Edits to a minibinder against a TipAS domain protein

The target was a TipAS antibiotic-recognition domain-containing protein from the Terrabacteria group.

Target sequence: MAAEMNGIYRELAAIRHTDPRAQGAQTAIRKWFDFLNLHFGNYTPEAFKGLGQMYIEDSRFTKNIDQFGEGLATFMAAAMAEFANQTEE

Starting binder sequence: SELIRALREVLYEALDSPEISDEVREKLRELREELREEDPEAFRRFERVMREIREEAEEEEEEENGPYAKWALIILIGLIIMEVKEKERRRQ

Here is the predicted structure of the unmutated complex.
Amino acid sequence: MAAEMNGIYRELAAIRHTDPRAQGAQTAIRKWFDFLNLHFGNYTPEAFKGLGQMYIEDSRFTKNIDQFGEGLATFMAAAMAEFANQTEE
Amino acid sequence: SELIRALREVLYEALDSPEISDEVREKLRELREELREEDPEAFRRFERVMREIREEAEEEEEEENGPYAKWALIILIGLIIMEVKEKERRRQ
Repeated sequence: MAAEMNGIYRELAAIRHTDPRAQGAQTAIRKWFDFLNLHFGNYTPEAFKGLGQMYIEDSRFTKNIDQFGEGLATFMAAAMAEFANQTEE
Repeated sequence: SELIRALREVLYEALDSPEISDEVREKLRELREELREEDPEAFRRFERVMREIREEAEEEEEEENGPYAKWALIILIGLIIMEVKEKERRRQ
């Protein structure tokens, strides 16, 4: 669990400077969504989006995420929101 | 709601520290009881993840208050907050 979660965050950090709405980012953020549903319980895309918004609404949350790379929280929040938008179709 | 307030309290206390403090552990015990009474589904998710965190720490011979344990905890609490808010919204 811990090693897999850390690896997902490092993968996302590696692409954090790309467009969060693009296919590459969406493929990567889906790995995060699937990980949460496997290990943390089943969650709606709306809850997933809400978690991403918490990442940027509280500077302490942002600081913890940005340990993987500056700007990661903003990238993830945008990618998670776009994922939820596309999945709710 | 009082449950969401309690969840946020634990979340913010955990975020203020580099590791899971004794104060956070005390608040987690209180939160655990409140979840068991008010949202049994959320309680089961909380217990499952906390058990996995303990098992991971034991397999790697690390303390339960390591950086990954804190990370998993704050993610778990954030998800529970969002699910509780969704349940309250659906009841309206």

All structures and binding outcomes here were computed rather than measured, and only experiments could confirm them.

Mutant 1. The starting design, the first baseline, received Glu56Val and Leu79Phe. Binder Glu56, in helix 3, had touched target Ala2, while Leu79, in helix 4, had nestled among target Leu36, Phe40, Tyr43 and Leu51. The Glu56Val/Leu79Phe variant was predicted to bind the target far worse. No reliable bound arrangement emerged. The phenyl ring may have been too bulky for that hydrophobic patch, though neither edit was tested alone.

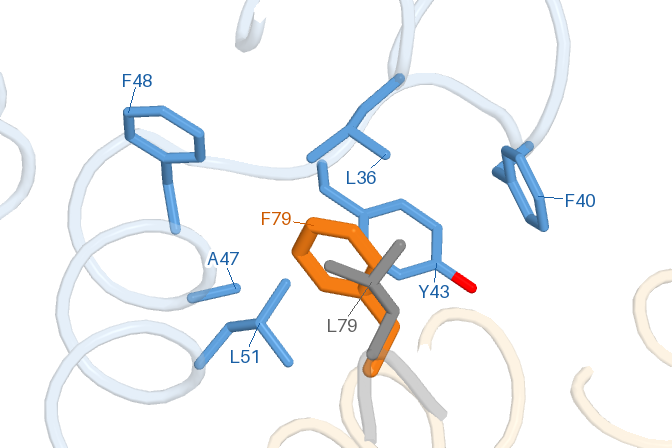
Leu79Phe, with the old side chain in gray, the new one in orange, and target residues including Leu36, Phe40, Tyr43 and Leu51 in blue. The close-ups each come from a single predicted structure, whose polar contacts are dashed; the text follows the consensus of the predictions, so the two can differ.

Mutant 2. The edits were Val49Phe in helix 3 and Trp71Arg in helix 4. The valine had rested on target Phe40, and the tryptophan on target Met5, Tyr9, Asn64, Ile65 and Phe68. With both edits, the binder was expected to bind less avidly. Its position on the target was uncertain. Crowding beside target Phe40, or a charge on a largely nonpolar surface, could have been responsible.

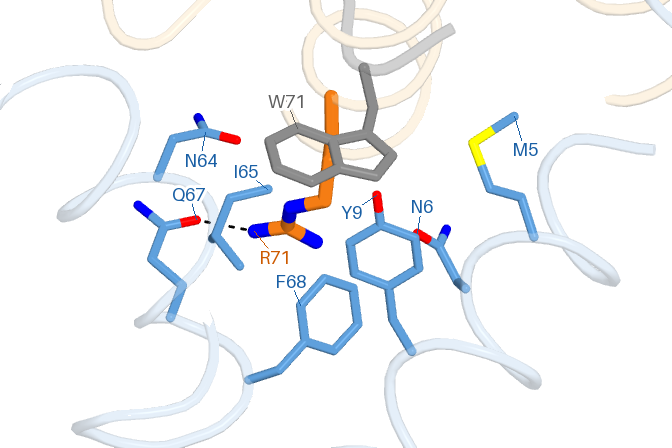
Trp71Arg among target Met5, Tyr9, Asn64, Ile65 and Phe68.

Mutant 3. Arg45Phe was paired with Tyr68Thr. Binder Arg45, in helix 3, had lain against target Tyr43. Binder Tyr68, in helix 4, had touched target Ala2 and Asn6, hydrogen bonding to the latter. Note on this pair: predicted binding went down. The phenylalanine reached target Phe40, Gly41 and Tyr43, while the threonine kept only Ala2. Binder Glu56 and Met82 gained contacts with target Met1 and Leu51, respectively. The extra packing apparently did not repay the loss of the hydrogen bond or of the arginine's charge.

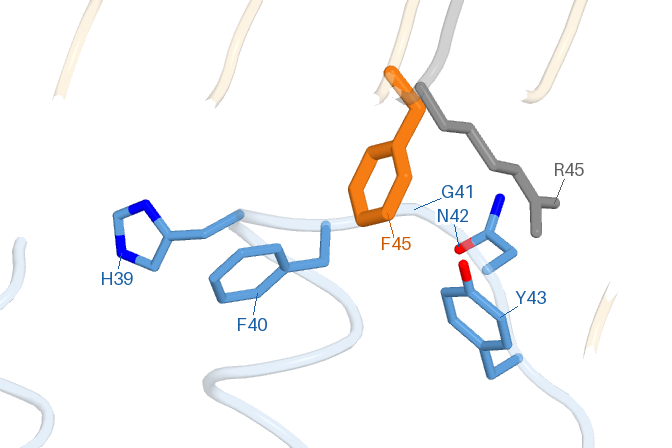
Arg45Phe beside target Phe40, Gly41 and Tyr43.

Mutant 4. Glu52Ala in helix 3 came with Leu76Glu in helix 4. The original glutamate had only grazed target Met1 and His39, and the leucine had leaned on target Phe40. The Glu52Ala/Leu76Glu variant was computed to bind far worse. It gave no trustworthy complex. A carboxylate is costly to bury against an aromatic ring, which made Leu76Glu the likelier cause, although unproven.

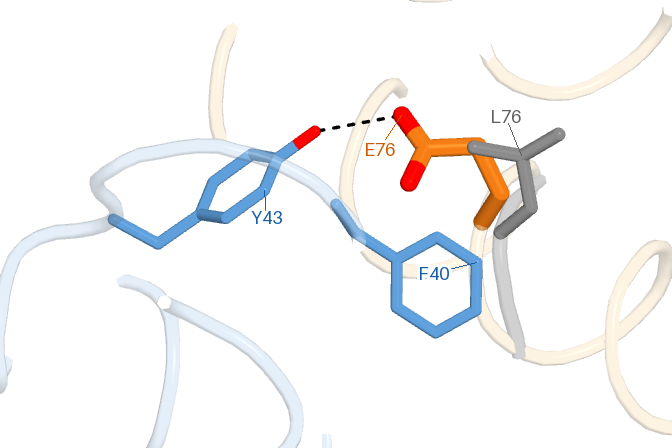
Leu76Glu next to target Phe40 and Tyr43.

Mutant 5. Leu79Gln alone replaced the leucine that had sat among target Leu36, Phe40, Tyr43 and Leu51. With Leu79Gln, the binder was predicted to bind much less avidly. It could no longer be placed with confidence. Glutamine is close to leucine in size, so the likely problem was a polar amide shedding water to enter a nonpolar site.

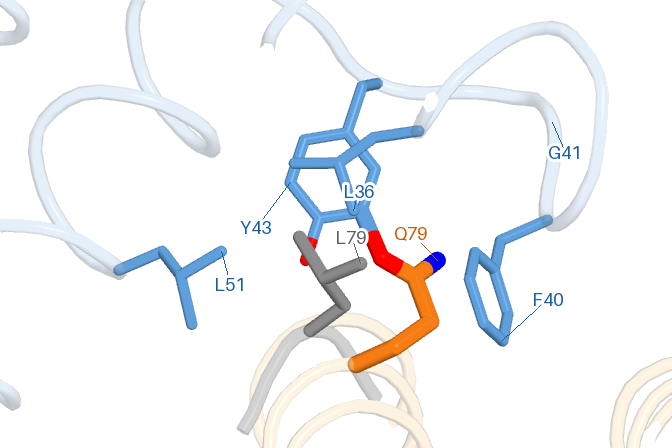
Leu79Gln among target Leu36, Phe40, Tyr43 and Leu51.

Mutant 6. Tyr68Leu and Leu79Lys both fell in helix 4. The tyrosine had met target Ala2 and Asn6, and the leucine the patch around target Leu36 and Leu51. Note on these edits: computed binding went down sharply. No dependable contacts could be read. Burying a charged lysine probably sufficed, given the result with neutral glutamine, but Tyr68Leu may have contributed.

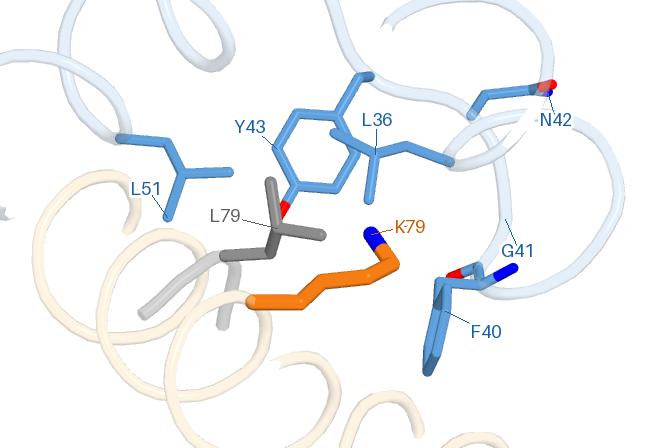
Leu79Lys with target Leu36, Phe40, Tyr43 and Leu51.

Mutant 7. Leu76Lys and Leu79Asp replaced leucines a helical turn apart, both of which had touched target Phe40. The doubly charged variant was modelled as binding far worse. Its bound geometry was unresolved. The edits could not be separated, but the result fitted the idea that this face of helix 4 needed to stay hydrophobic.

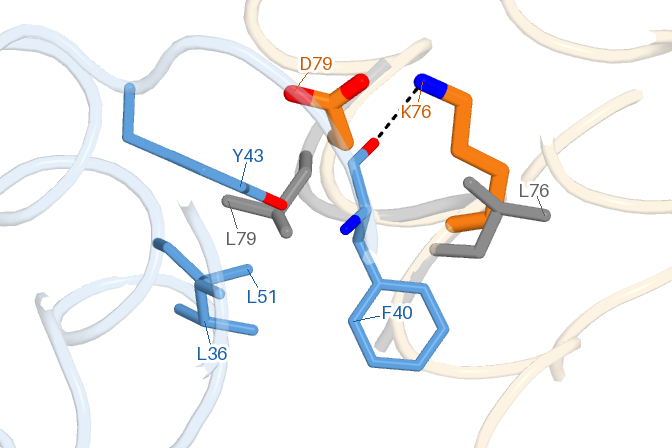
Leu76Lys and Leu79Asp near target Leu36, Phe40, Tyr43 and Leu51.

Mutant 8. Arg45Phe returned, now with Glu83Phe in helix 4. Both original residues had contacted target Tyr43, and the glutamate had also reached target Ala47. With these phenylalanines, the binder was expected to bind far less avidly. No convincing complex formed. The rings may have competed for space around target Tyr43, but there were no contacts to confirm this.

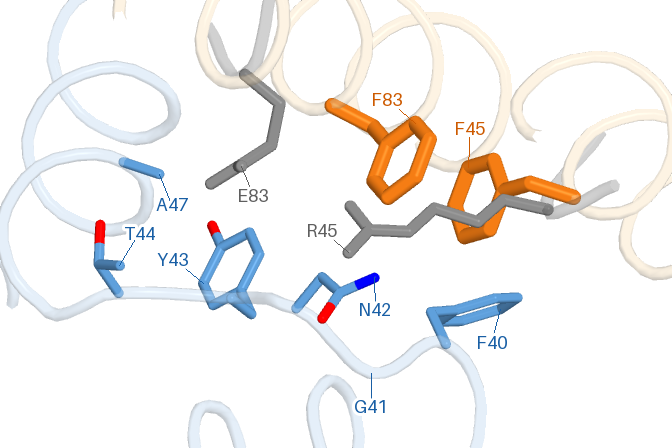
Arg45Phe and Glu83Phe around target Phe40, Tyr43 and Ala47.

Mutant 9. Tyr68Gln alone replaced the ring that had touched target Ala2 and hydrogen bonded to target Asn6. Note on Tyr68Gln: predicted binding went up. The glutamine kept both interactions. Binder Ile53 and Glu56 now met target Met1, with Glu56 bonding to its backbone. A slimmer side chain may have let helix 3 settle closer while preserving the hydrogen bond that threonine had lost in mutant 3. Tyr68Gln was carried into the baseline.

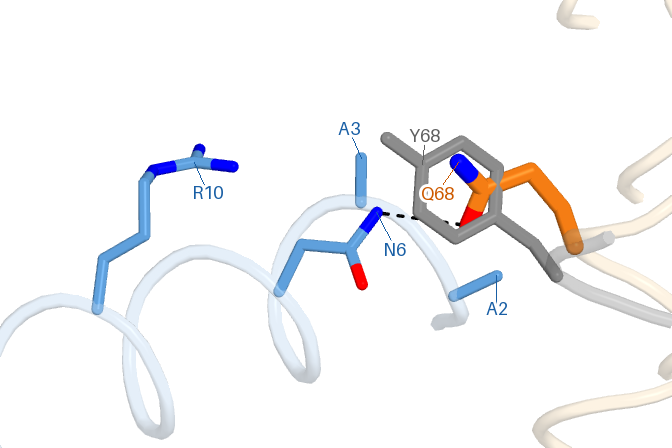
Tyr68Gln beside target Ala2, Ala3, Asn6 and Arg10.

Mutant 10. Arg45Ile and Arg48Glu were made in helix 3 of the new baseline. Binder Arg45 had rested on target Tyr43, and Arg48 had hydrogen bonded to the backbone of target His39. The Arg45Ile/Arg48Glu variant was predicted to bind far worse. Its placement was unreliable. Glutamate cannot donate a hydrogen bond as arginine does, and isoleucine has less reach, so either edit might have loosened the hold on this region.

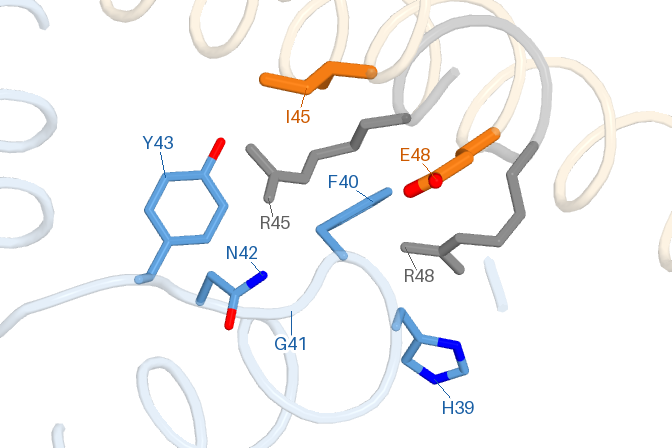
Arg45Ile and Arg48Glu along target His39 through Tyr43.

Mutant 11. Leu11Ala and Tyr12Phe altered helix 1, where the leucine had touched target Phe61 and the tyrosine target Asp58. With this pair, the binder was computed to bind much less avidly. No well-defined interface remained. Reduced hydrophobic cover for target Phe61 was a plausible cause, as was the missing hydroxyl near target Asp58.

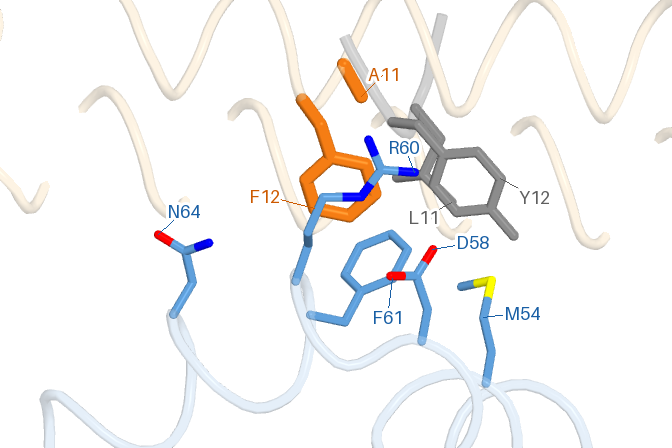
Leu11Ala and Tyr12Phe near target Asp58, Arg60 and Phe61.

Mutant 12. Leu15Gln changed a helix 1 residue that had lain against target Arg60, Phe61 and Asn64, with a backbone hydrogen bond to Asn64. Note on Leu15Gln: modelled binding went down. The glutamine retained only target Arg60. Binder Trp71 and Ile74 picked up target Phe61, but binder Gln68 and Lys70 lost their hydrogen bonds to target Asn6 and Asn64. Leucine's nonpolar branch probably suited the aromatic ring better than an amide did.

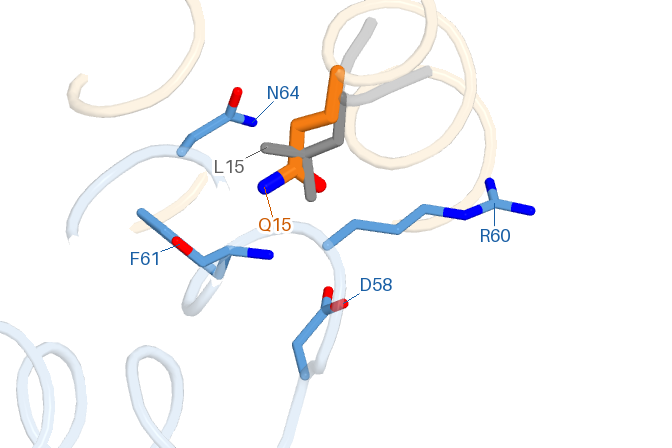
Leu15Gln with target Asp58, Arg60, Phe61 and Asn64.

Mutant 13. Leu15Met was combined with Arg48Leu. The old leucine had contacted target Arg60, Phe61 and Asn64, and the arginine the backbone of target His39. The Leu15Met/Arg48Leu variant was expected to bind worse. Methionine kept target Arg60 and Phe61, while binder Leu48 found no lasting partner. Binder Ile74 gained target Phe61 as Leu11 lost it, and Gln68 lost its bond to target Asn6. Either the missing hydrogen bonds or a shifted helix 1 could have explained the decline.

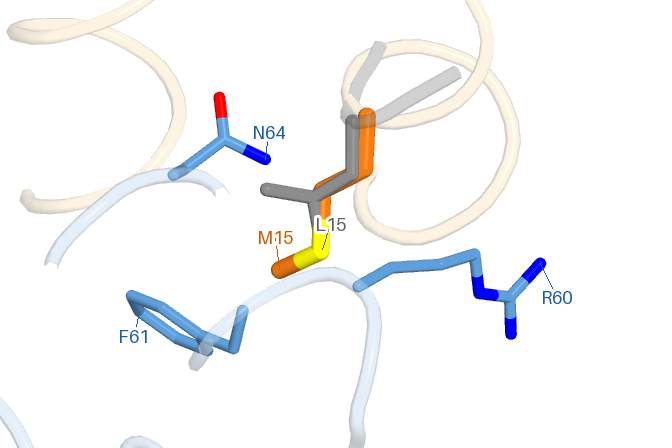
Leu15Met beside target Arg60, Phe61 and Asn64.

Mutant 14. Val49Thr and Trp71Gln replaced the valine on target Phe40 and the tryptophan spanning target Met5, Tyr9, Asn64, Ile65 and Phe68. With these edits, the binder was predicted to bind more avidly. Threonine stayed on target Phe40, and glutamine hydrogen bonded to target Asn64. Binder Ala72 and Ile74 gained packing on target Phe40 and Phe61, and binder Arg45 bonded to the backbone of target Asn42, although binder Leu15, Gln68 and Lys70 lost hydrogen bonds. Removing the bulky ring may have let its neighbours seat better, but the credit belonged to the pair. Both edits joined the baseline.

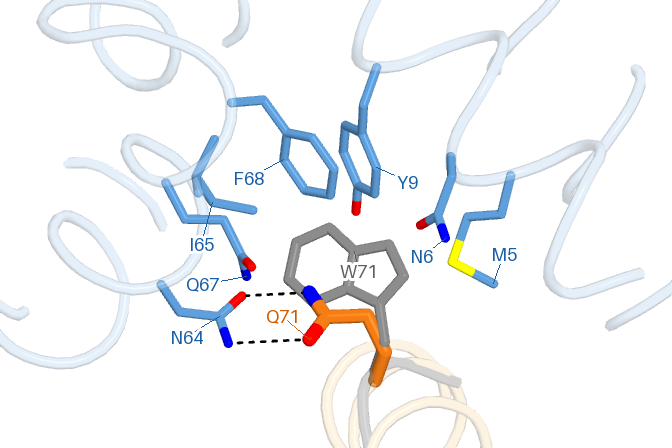
Trp71Gln among target Met5, Tyr9, Asn64, Gln67 and Phe68.

Mutant 15. Met82Gln and Glu86Ile lay toward the end of helix 4. The methionine had covered target Ala47, Gly50 and Met54, while the glutamate had no consistent partner. Note on this pair: computed binding went up. Glutamine kept the methionine's contacts, and isoleucine settled against target Glu46 and Ala47. Binder Ile81 reached target Met54, and binder Glu52 touched target Met1 and hydrogen bonded to His39. Added packing and the removal of a negative charge near target Glu46 plausibly helped, though neither edit was isolated. Both were carried forward.

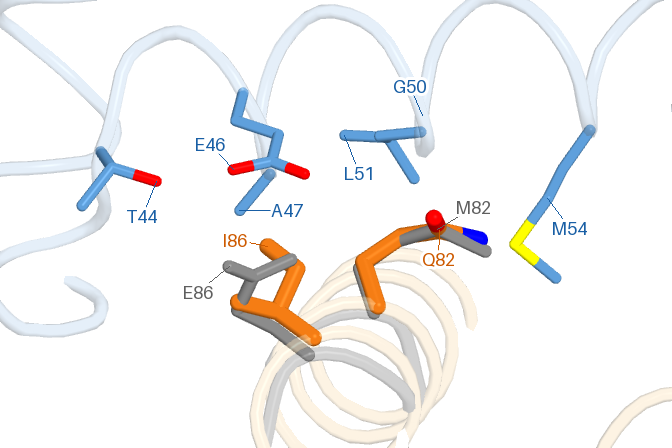
Met82Gln and Glu86Ile along target Glu46, Ala47, Gly50 and Met54.

Mutant 16. Leu76Phe enlarged a side chain that had leaned on target Phe40. The Leu76Phe variant was modelled as binding worse than the baseline. The ring still touched that residue, so the contacts did not explain the drop. Alongside the earlier charged replacements, it suggested that both shape and hydrophobicity mattered here.

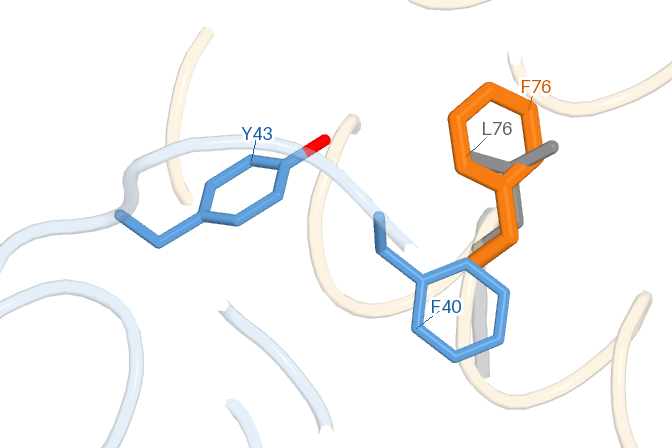
Leu76Phe next to target Phe40 and Tyr43.

Mutant 17. Leu15Ala came with Gln71Leu. The leucine had touched target Arg60, Phe61 and Asn64, and the glutamine had hydrogen bonded to target Asn64 and Gln67. With both edits, the binder was expected to bind far less avidly. Alanine kept target Arg60 and made a backbone bond to Asn64, but missed Phe61. Binder Leu71 traded the glutamine's hydrogen bonds for packing on target Met5 and Phe68, and binder Ala72 left target Phe40. Losses at either edited position may have outweighed the new contacts.

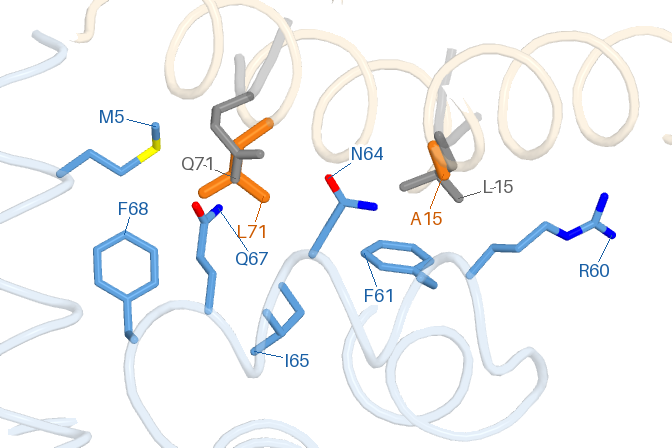
Leu15Ala and Gln71Leu with target Met5, Arg60, Phe61, Asn64, Gln67 and Phe68.

Mutant 18. Ile75Thr changed a helix 4 residue that had contacted target Trp32, Phe40, Tyr55 and Phe61. Note on Ile75Thr: predicted binding stayed about level. Threonine kept only target Trp32 and Phe40, and binder Ile81 lost target Met54. Its similar branching may have preserved the packing that mattered, though the contacts did not show why the losses cost so little. The baseline kept Ile75.

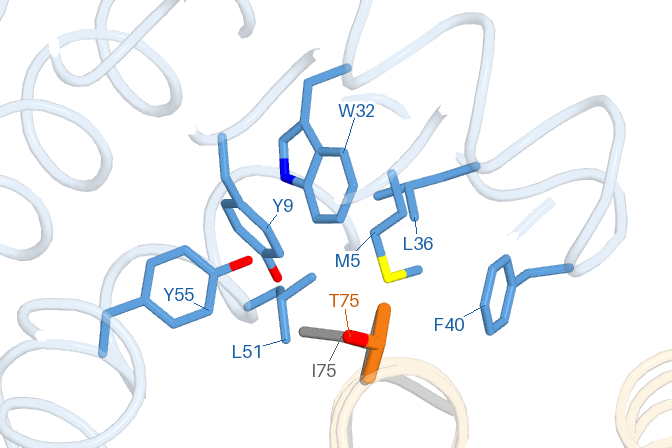
Ile75Thr among target Trp32, Leu36, Phe40 and Tyr55.

The best design overall was mutant 15, carrying Val49Thr, Tyr68Gln, Trp71Gln, Met82Gln and Glu86Ile. It was predicted to bind far better than the start, with a confidently modelled interface.

Final binder sequence: SELIRALREVLYEALDSPEISDEVREKLRELREELREEDPEAFRRFERTMREIREEAEEEEEEENGPQAKQALIILIGLIIQEVKIKERRRQ

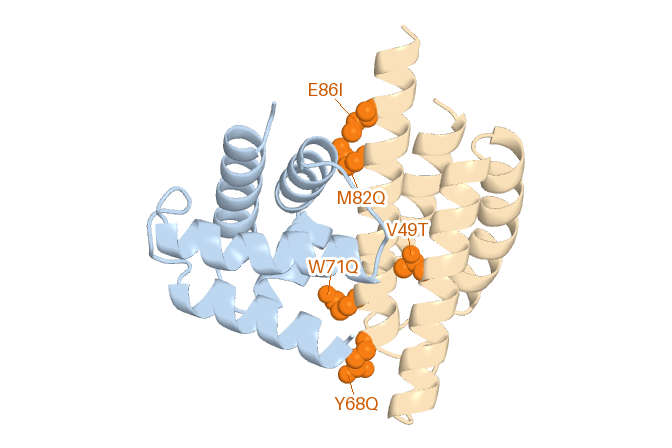
The whole final complex, with the target in pale blue, the binder in pale orange and the side chains that differ from the start as orange spheres.

The predictions favored a hydrophobic centre on binder helix 4, with Leu76 against target Phe40 and Leu79 among target Leu36, Phe40, Tyr43 and Leu51. Every mutant with a polar, charged or aromatic replacement there fared worse, whereas binder position 75 tolerated threonine. On helix 1 they favored Leu15 against target Phe61 and, on evidence from a paired edit, keeping binder Leu11 and Tyr12.

Around that centre, they favored glutamine at binder position 68, near target Ala2. Binder Gln71, bonding to target Asn64 and Gln67, was favored together with a small Thr49, as was binder Gln82 together with a nonpolar Ile86 facing target Glu46 and Ala47. Replacing binder Arg45 or Arg48 always accompanied weaker predicted binding, though neither was changed alone. Above all, the predictions argued against putting polarity or extra bulk at the central leucines, or stripping the binder's nonpolar cover from target Phe61.